# Antibody substitutions against a DUF1064 domain-containing protein

Target, a DUF1064 domain-containing protein from Phenylobacterium: MTRKFRNVPTEVDGVTFASRKEARRFGELRLLERAGEISELQIQPAFPLTVNGKLVCKYLADFAYQRGGVRVVEDVKSEITRKHPVYRIKNKLFRAVMGFEITEV

Starting antibody Fv: VH: EVKLLESGGGLVQPGGSLKLSCAASGFTVYYADMNWVRQAPGKGLEWIGEIKQGSTTTNYTPSLKDKFIISRDNAKNTLYLQMIKVRSEDTALYYCVRTANRHRTFDSWGQGTLVTVSA VL: QAVVTQESALTTSPGETVTLTCRSSTGAITDAHFLNWVQEKPDHLFTGLIGGDLNRLPGVPARFSGSLIGDKAALTITGAQTEDEAIYFCALYISGIWVFGGGTKLTVL

In silico complex, binder last:
Amino acid sequence: MTRKFRNVPTEVDGVTFASRKEARRFGELRLLERAGEISELQIQPAFPLTVNGKLVCKYLADFAYQRGGVRVVEDVKSEITRKHPVYRIKNKLFRAVMGFEITEV
Amino acid sequence: EVKLLESGGGLVQPGGSLKLSCAASGFTVYYADMNWVRQAPGKGLEWIGEIKQGSTTTNYTPSLKDKFIISRDNAKNTLYLQMIKVRSEDTALYYCVRTANRHRTFDSWGQGTLVTVSA
Amino acid sequence: QAVVTQESALTTSPGETVTLTCRSSTGAITDAHFLNWVQEKPDHLFTGLIGGDLNRLPGVPARFSGSLIGDKAALTITGAQTEDEAIYFCALYISGIWVFGGGTKLTVL
């Protein structure tokens, strides 16, 4: 037991989210999708990050969707997670490989 | 509680077609990666394919992609497997399986539906 | 297409530790392959044991553990019990498709 339990796992509609904040964001995004403001909402997508034909790592995002024809990938992360060196490196690698930035919510 | 219930299996002649159903409850299939897996008599597991969450994108085991069509009816919360021009080797139990999103875990298995291909 | 290879059969005794292995024809198995272990019991009852994060699924006994060792994946049963007699499959996510191993029949005598 090396981590605080700041993030309370929360189940919504048969899906387990790492935190209440993440679960609330899912609810918001579902409403936006039903309203036609976004499309192709994906939950907890994993993105393989490949450099020169070699898999380097994977980026585990919280949500991905389309808005106005543009792909959006969201992270709903705690302050502690956002400061972790591994998270920061993966975030920078995502931008370099994918060509756009993660939206931090 | 997450539940998966396959149906539509039965006896079919070689060259025929059959459409299997998987009724899901306790979650919304649109937001999950859903899979079909089969087990022929005395054999191991063979992954047939998947339909990805939030889309109509499908992936199949390459050798099987012309034999099966996976689809989803979001209003009925139901996954389908269309079998095309079946052969005796397609005799198997067919399972509907959910993949948990974040860690791609096969966390929910149906009971299976038996397809028997016999002349 | 990738081939995933497992021992065809293993025999152990109650109380012993047994390790099942899983190897990919594509090279070393990593966390990006989302290794899963699945148990088949009579009559064709399939349940997940180890998920893509190498953790046990809810309700799976603590004697089961998943790991990556060298280039292979492993399922270790520490203190095997007679009810662990089953067929065990590994699965790997490789280039957009799932590949199951051939299964290992574990006999507990």
């Amino acid at each position: 037991m090396t981590r605080k339990f700041r993030n309370v796992p929360t189940e919504v509609d048969g899906v387990t989210f790492a935190s209440r904040k993440e679960a609330r964001r899912f609810g918001e995004l579902r409403l936006l999708e039903r309203a036609g403001e976004i499309s192709e909402l994906q939950i907890q997508p994993a993105f393989p990050l490949t450099v020169n034909g070699k898999l380097v790592c994977k980026y585990l995002a919280d949500f991905a969707y389309q808005r106005g024809g543009v792909r959006v990938v969201e992270d709903v992360k705690s302050e502690i997670t956002r400061k972790h060196p591994v998270y920061r490196i993966k975030n920078k690698l995502f931008r370099a490989v994918m060509g756009f930035e993660i939206t931090e919510v | 509680e997450v539940k998966l219930l396959e149906s539509g299996g039965g006896l079919v002649q070689p060259g025929g077609s059959l459409k299997l159903s998987c009724a899901a409850s306790g979650f919304t299939v649109y937001y999950a990666d859903m899979n079909w897996v089969r087990q022929a008599p005395g054999k191991g597991l063979e992954w047939i394919g998947e339909i990805k969450q939030g889309s109509t994108t499908t992936n199949y085991t390459p050798s099987l992609k012309d034999k099966f069509i996976i689809s989803r009816d979001n209003a009925k919360n139901t996954l389908y497997l269309q079998m095309i021009k079946v052969r005796s080797e397609d005799t198997a139990l067919y399972y509907c399986v959910r993949t948990a999103n974040r860690h791609r875990t096969f966390d929910s298995w149906g009971q299976g539906t038996l397809v028997t291909v016999s002349a | 297409q990738a081939v995933v290879t497992q021992e065809s059969a293993l025999t152990t005794s109650p109380g012993e530790t047994v390790t099942l292995t899983c190897r990919s024809s594509t090279g070393a198995i990593t966390d990006a392959h989302f290794l899963n272990w699945v148990q088949e019991k009579p009559d064709h009852l399939f349940t997940g044991l180890i998920g893509g994060d190498l953790n046990r699924l809810p309700g799976v006994p603590a004697r089961f553990s998943g790991s990556l060792i060298g280039d292979k994946a492993a399922l270790t049963i520490t203190g095997a019990q007679t009810e662990d007699e089953a067929i065990y499959f590994c699965a790997l996510y490789i280039s957009g498709i799932w590949v199951f191993g051939g299964g290992t029949k574990l006999t507990v005598l």

H: marks the antibody's heavy chain and L: its light chain, while target residues have no prefix. Numbering is sequential along each chain. All structures and binding outcomes here are computational estimates, and none has been measured.

The site spans helix, loop and strand. CDR-H1 meets helical F26, R30 and E33 and loop residues D13, G14, L41 and I43. CDR-H2 lies against Q42 and I43, CDR-H3 reaches E22, Q44 and D62, and CDR-L1 rests on strand residues A46, L55 and K58. Each step modifies the running best, initially the starting antibody.

## Step 1: H:Y31->I + H:G54->N

In the H:Y31->I + H:G54->N mutant, predicted target binding is greatly diminished. H:Y31, in CDR-H1, packs against F26, R30, L41 and I43 and hydrogen-bonds to E33. Isoleucine offers neither its ring nor its hydroxyl. Asparagine also adds bulk where H:G54, in CDR-H2, skims E40 and L41. The variant has no reliable pose, so its contacts are unknown. We keep the starting antibody.

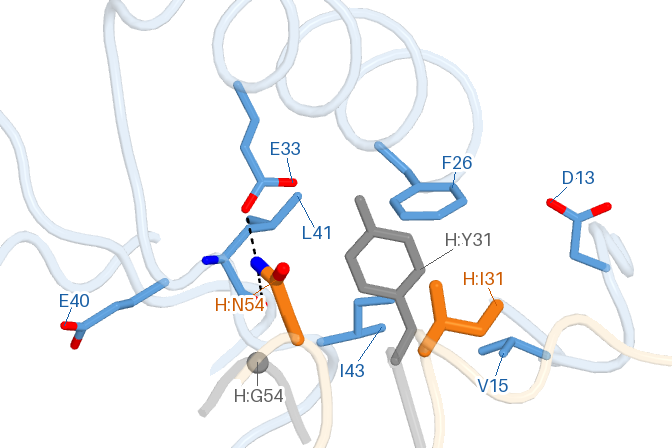
H:Y31->I + H:G54->N near F26, E33, E40, L41 and I43, with old side chains gray, new ones orange and target residues blue. In every panel, a dashed line is a polar contact in that particular model; the text follows the consensus of the predictions, so the two can differ.

## Step 2: H:Y31->F + H:Q53->D + H:N101->Y + L:D31->R

Due to H:Y31->F + H:Q53->D + H:N101->Y + L:D31->R, the predicted interaction is severely undermined. Phenylalanine keeps the ring but lacks the hydroxyl for E33. H:Q53 and H:N101 (CDR-H3) both hydrogen-bond to the I43 backbone, which may tolerate their replacements poorly. In CDR-L1, arginine puts positive charge near K58. With no trustworthy pose, these remain possibilities, and the set is dropped.

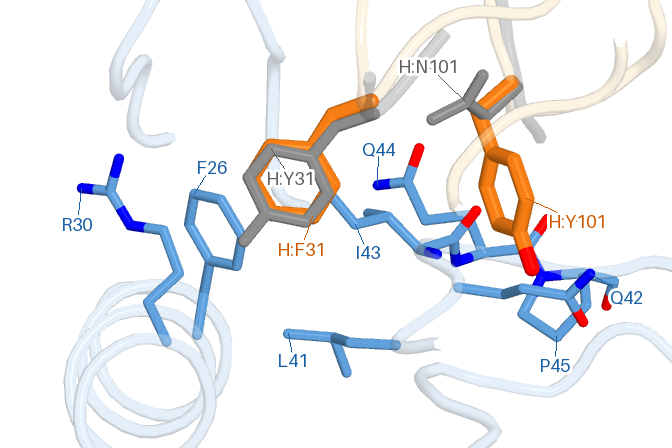
H:Y31->F and H:N101->Y, laid onto the earlier design's pose, near F26, R30, I43 and Q44.

## Step 3: H:F27->Y + H:Y31->N + H:R102->S + L:D31->E

The H:F27->Y + H:Y31->N + H:R102->S + L:D31->E variant looks, in the prediction, like a worse binder than the running best. H:R102, in CDR-H3, forms salt bridges with E22 and D62, which short, neutral serine cannot do. The H:Y31 ring goes too. The other substitutions are conservative, at positions that graze D13 and G14 or bond to K58. The variant's placement is uncertain, and it is set aside.

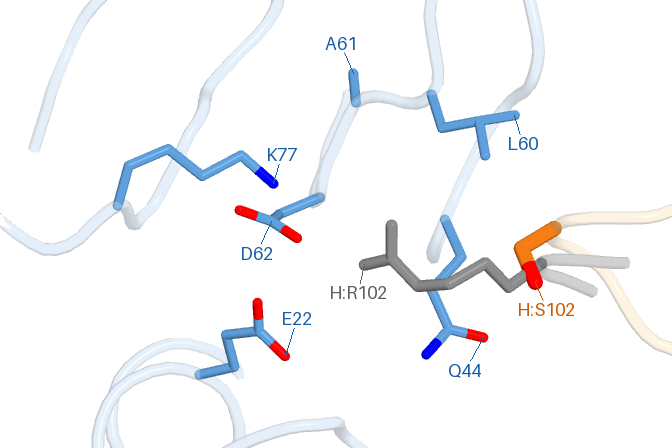
H:R102->S near E22, Q44, D62 and K77.

## Step 4: H:Y31->A + H:R98->V

When it comes to H:Y31->A + H:R98->V, predicted binding gets much worse. Alanine removes most of the tyrosine's packing surface, and valine's side chain cannot replace the hydrogen bond from H:R98, in CDR-H3, to the G14 backbone. Either loss could matter, but no dependable pose emerges. Neither substitution is kept.

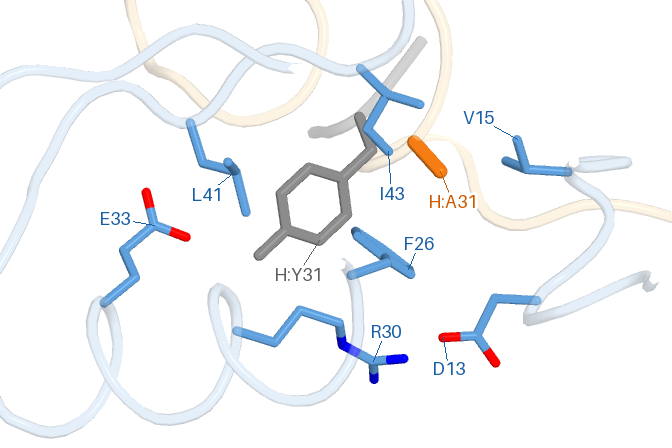
H:Y31->A near F26, R30, E33, L41 and I43.

## Step 5: H:N101->L + H:R102->L

For mutant H:N101->L + H:R102->L, computed binding is sharply diminished. These CDR-H3 neighbours supply a hydrogen bond to I43 and both salt bridges to E22 and D62. Leucine side chains can make none of these, suggesting that this patch needs polar partners. The complex cannot be modelled with confidence, and both are discarded.

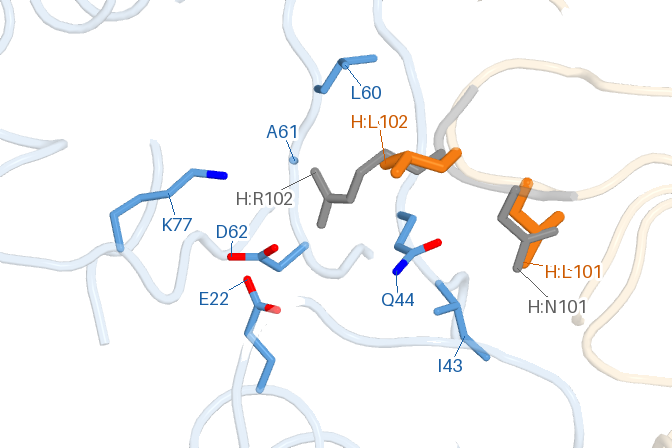
H:N101->L + H:R102->L near E22, I43, Q44 and D62.

## Step 6: H:F27->R + H:Y31->D

Due to H:F27->R + H:Y31->D, the modelled interaction is badly undermined. Aspartate would put negative charge near E33 and the hydrophobic F26, L41 and I43. H:F27 hardly contacts the target, but may support the shape of CDR-H1. No reliable pose tests either idea, and the running best stands.

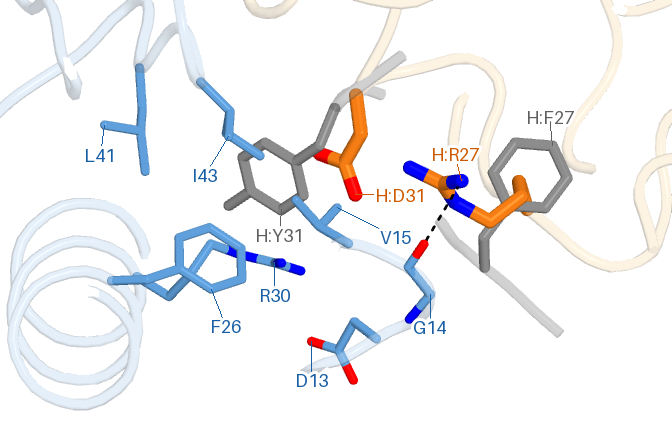
H:F27->R + H:Y31->D near D13, G14, F26, L41 and I43.

## Step 7: H:F27->R + H:R98->H + L:D31->Q + L:A32->E

The H:F27->R + H:R98->H + L:D31->Q + L:A32->E variant is predicted to bind less well than the running best. Small L:A32 sits against L55, where charged glutamate seems a poor match. Histidine may not reach G14 as arginine does, and L:D31 gives up its charge near K58. The pose is again unresolved, and all four are left behind.

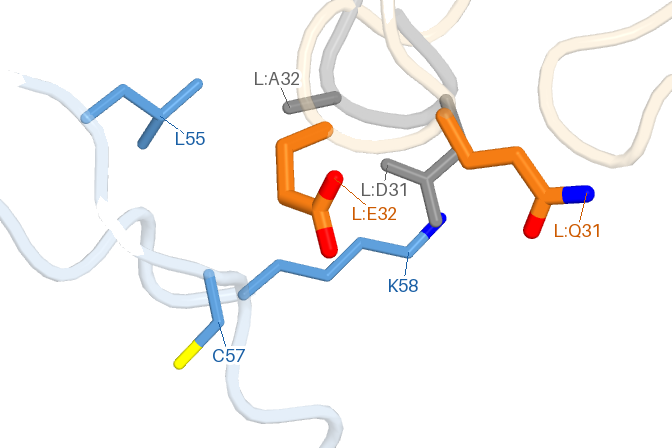
L:D31->Q and L:A32->E near L55, C57 and K58.

## Step 8: H:Y30->K + H:S55->T

Now, with H:Y30->K + H:S55->T, predicted binding gets better. In CDR-H1, H:Y30 packs against E33 and hydrogen-bonds to it, whereas lysine forms a salt bridge with that acid. In CDR-H2, serine has no lasting contact, while threonine, one methyl larger, packs against E40. Either or both could explain the gain, and both enter the running best.

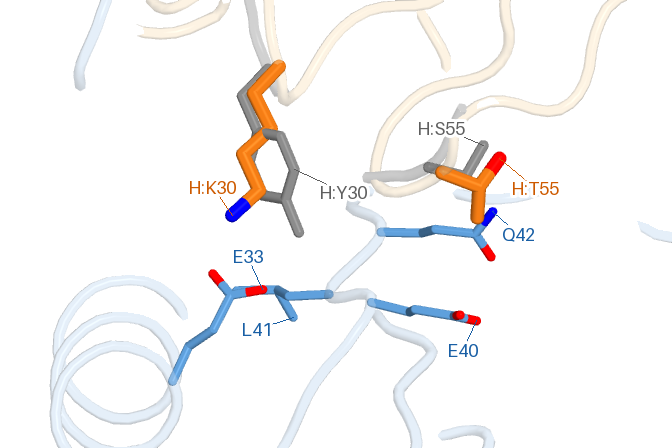
H:Y30->K + H:S55->T near E33, E40, L41 and Q42.

## Step 9: H:Y31->Q + H:R104->Y

In mutant H:Y31->Q + H:R104->Y, predicted binding is diminished. Of the tyrosine's partners, glutamine retains only I43. In CDR-H3, H:R104 hydrogen-bonds to the A46 backbone, while its replacement merely packs against A46. The bond from H:R98 to G14 also disappears. This thinner interface plausibly explains the decline, and the pair is dropped.

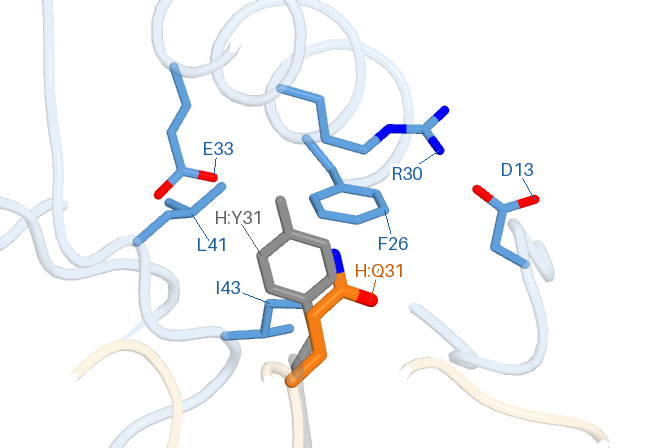
H:Y31->Q near F26, R30, E33, L41 and I43.

## Step 10: H:Y31->I + L:G52->K

Due to H:Y31->I + L:G52->K, the computed interaction is undermined. Isoleucine packs against D13, V15 and I43, giving up F26, R30, L41 and the E33 hydrogen bond. In CDR-L2, the glycine's backbone bond to K58 is lost, and lysine finds no stable partner. A new salt bridge from L:D53 to K58 apparently does not compensate. Neither substitution stays.

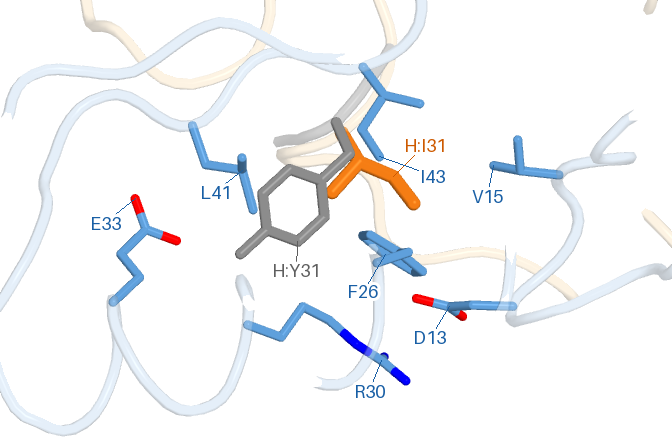
H:Y31->I near D13, V15, F26, E33 and I43.

## Step 11: H:K52->I + H:T105->D + L:I94->L + L:S95->D

The H:K52->I + H:T105->D + L:I94->L + L:S95->D variant looks computationally like a better binder than the running best. None of the original residues touches the target consistently. Now L:L94, in CDR-L3, packs against L55, a good hydrophobic match, and H:I52, in CDR-H2, brushes Q42. The new aspartates, in CDR-H3 and CDR-L3, make no persistent contact. The added packing may help, but no substitution is isolated. All four carry forward.

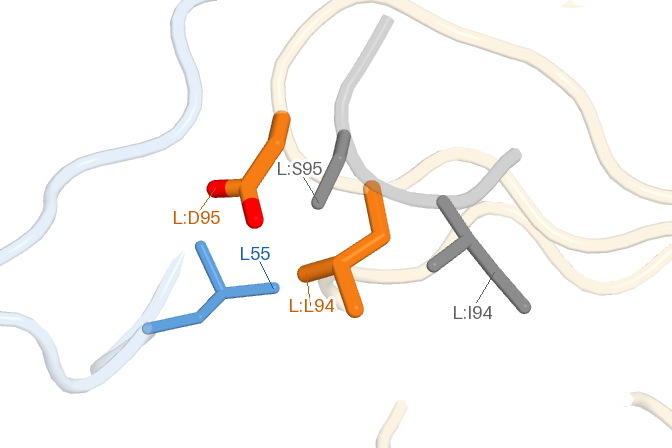
L:I94->L and L:S95->D near L55.

## Step 12: L:L35->I + L:G96->S

When it comes to L:L35->I + L:G96->S, modelled binding gets better. Neither position, in CDR-L1 and CDR-L3 respectively, contacts the target steadily before or after. Nearby L:H33, however, gains a backbone hydrogen bond to K58. The effect may be indirect, since beta branching and replacing glycine both restrict backbone shape. Both join the running best.

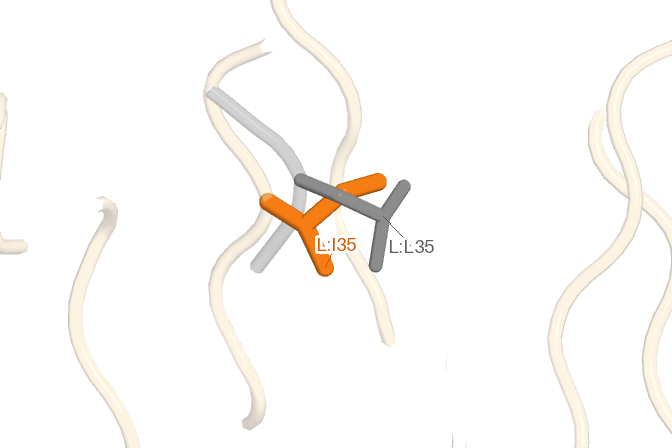
L:L35->I, with no target residue close enough to be drawn.

## Step 13: H:T28->N + L:F34->Y

For mutant H:T28->N + L:F34->Y, expected binding is diminished. H:T28, in CDR-H1, hydrogen-bonds to D13, which asparagine only grazes. L:F34, in CDR-L1, packs against A46 and K58, whereas tyrosine keeps only K58, perhaps because its hydroxyl shifts the ring. Each similar-looking replacement loses a contact, and neither is kept.

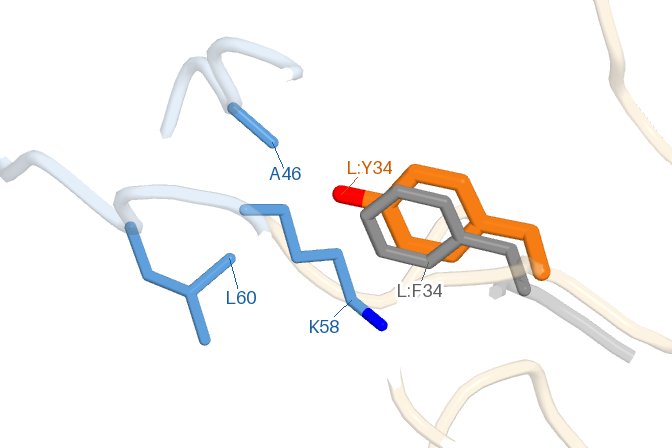
L:F34->Y near A46, K58 and L60.

## Step 14: H:D33->T + H:T56->G

With H:D33->T + H:T56->G, the predicted interaction is essentially undisturbed. These CDR-H1 and CDR-H2 positions have no regular target contact in either form, which fits their tolerating the loss of a charge and a side chain. The running best is unchanged.

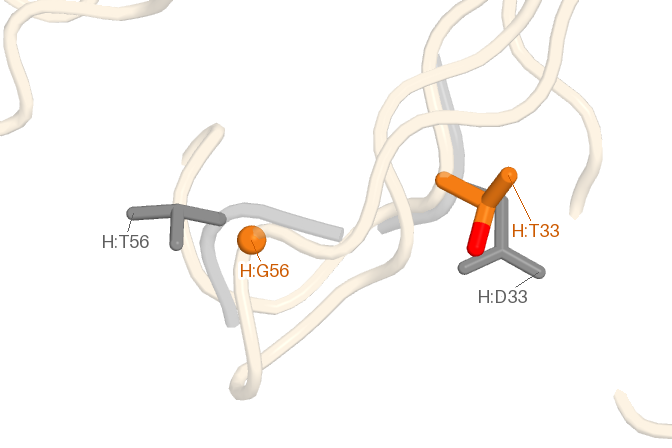
H:D33->T + H:T56->G, with no target residue near enough to be shown.

## Step 15: H:F27->Y + H:K30->H + L:D31->Y + L:H33->F

The H:F27->Y + H:K30->H + L:D31->Y + L:H33->F variant looks like a weaker predicted binder than the running best. Shorter, mostly neutral histidine loses the lysine's salt bridge and scarcely reaches E33, while H:Y27 gains packing against G14. Both light-chain positions keep their backbone bonds to K58, and L:F33 still packs against L55. The lost salt bridge is a likely cause, though not isolated. The set is dropped.

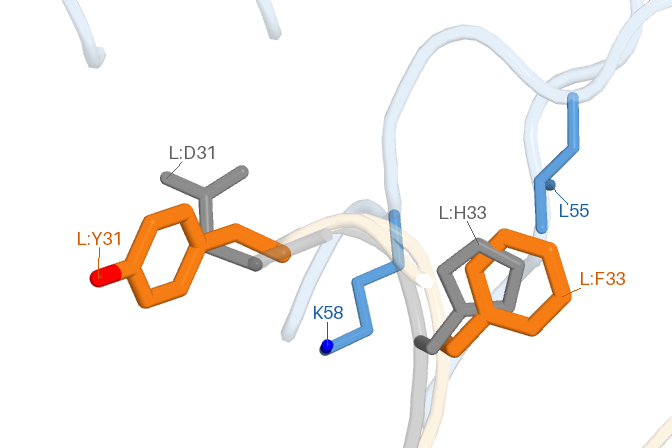
L:D31->Y and L:H33->F near L55 and K58.

## The resulting design

The best design overall carries H:Y30->K + H:K52->I + H:S55->T + H:T105->D + L:L35->I + L:I94->L + L:S95->D + L:G96->S. It is predicted to bind far better than the start, with a confidently modelled interface.

Final sequence: VH: EVKLLESGGGLVQPGGSLKLSCAASGFTVKYADMNWVRQAPGKGLEWIGEIIQGTTTTNYTPSLKDKFIISRDNAKNTLYLQMIKVRSEDTALYYCVRTANRHRDFDSWGQGTLVTVSA VL: QAVVTQESALTTSPGETVTLTCRSSTGAITDAHFINWVQEKPDHLFTGLIGGDLNRLPGVPARFSGSLIGDKAALTITGAQTEDEAIYFCALYLDSIWVFGGGTKLTVL

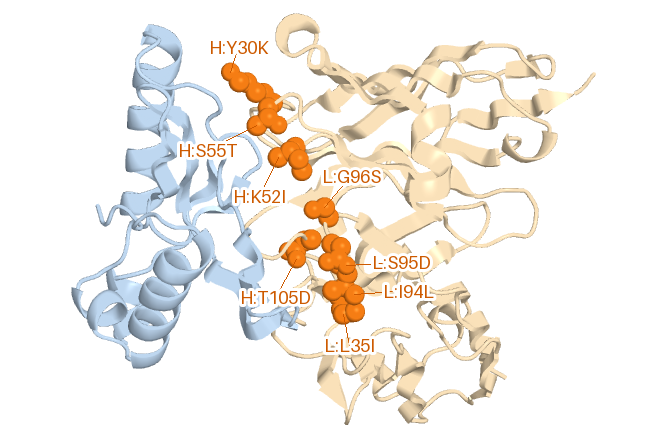
The whole final complex, with the target pale blue, the binder pale orange and side chains that differ from the start as orange spheres.

## What this target wants

The predictions favor keeping H:Y31, with its ring against F26, R30, L41 and I43 and its hydroxyl available to E33. Every variant replacing it fares worse, although each carries other substitutions too. They also favor long, positive side chains facing the acids: H:K30 for E33, and H:R102 for E22 and D62, despite nearby K77.

Around these, the favored design hydrogen-bonds through H:T28 to D13, H:Q53 to the I43 backbone and H:R104 to the A46 backbone, while H:T55 packs against E40. CDR-L1 holds the strand with backbone bonds from L:D31 and L:H33 to K58, small L:A32 against L55 and C57, and the nonpolar L:F34 ring against A46 and K58.

The predictions argue against shrinking H:Y31, neutralizing the salt-bridging residues or placing acids against hydrophobic patches. The computed gains come from variants that preserve the central contacts while changing their surroundings.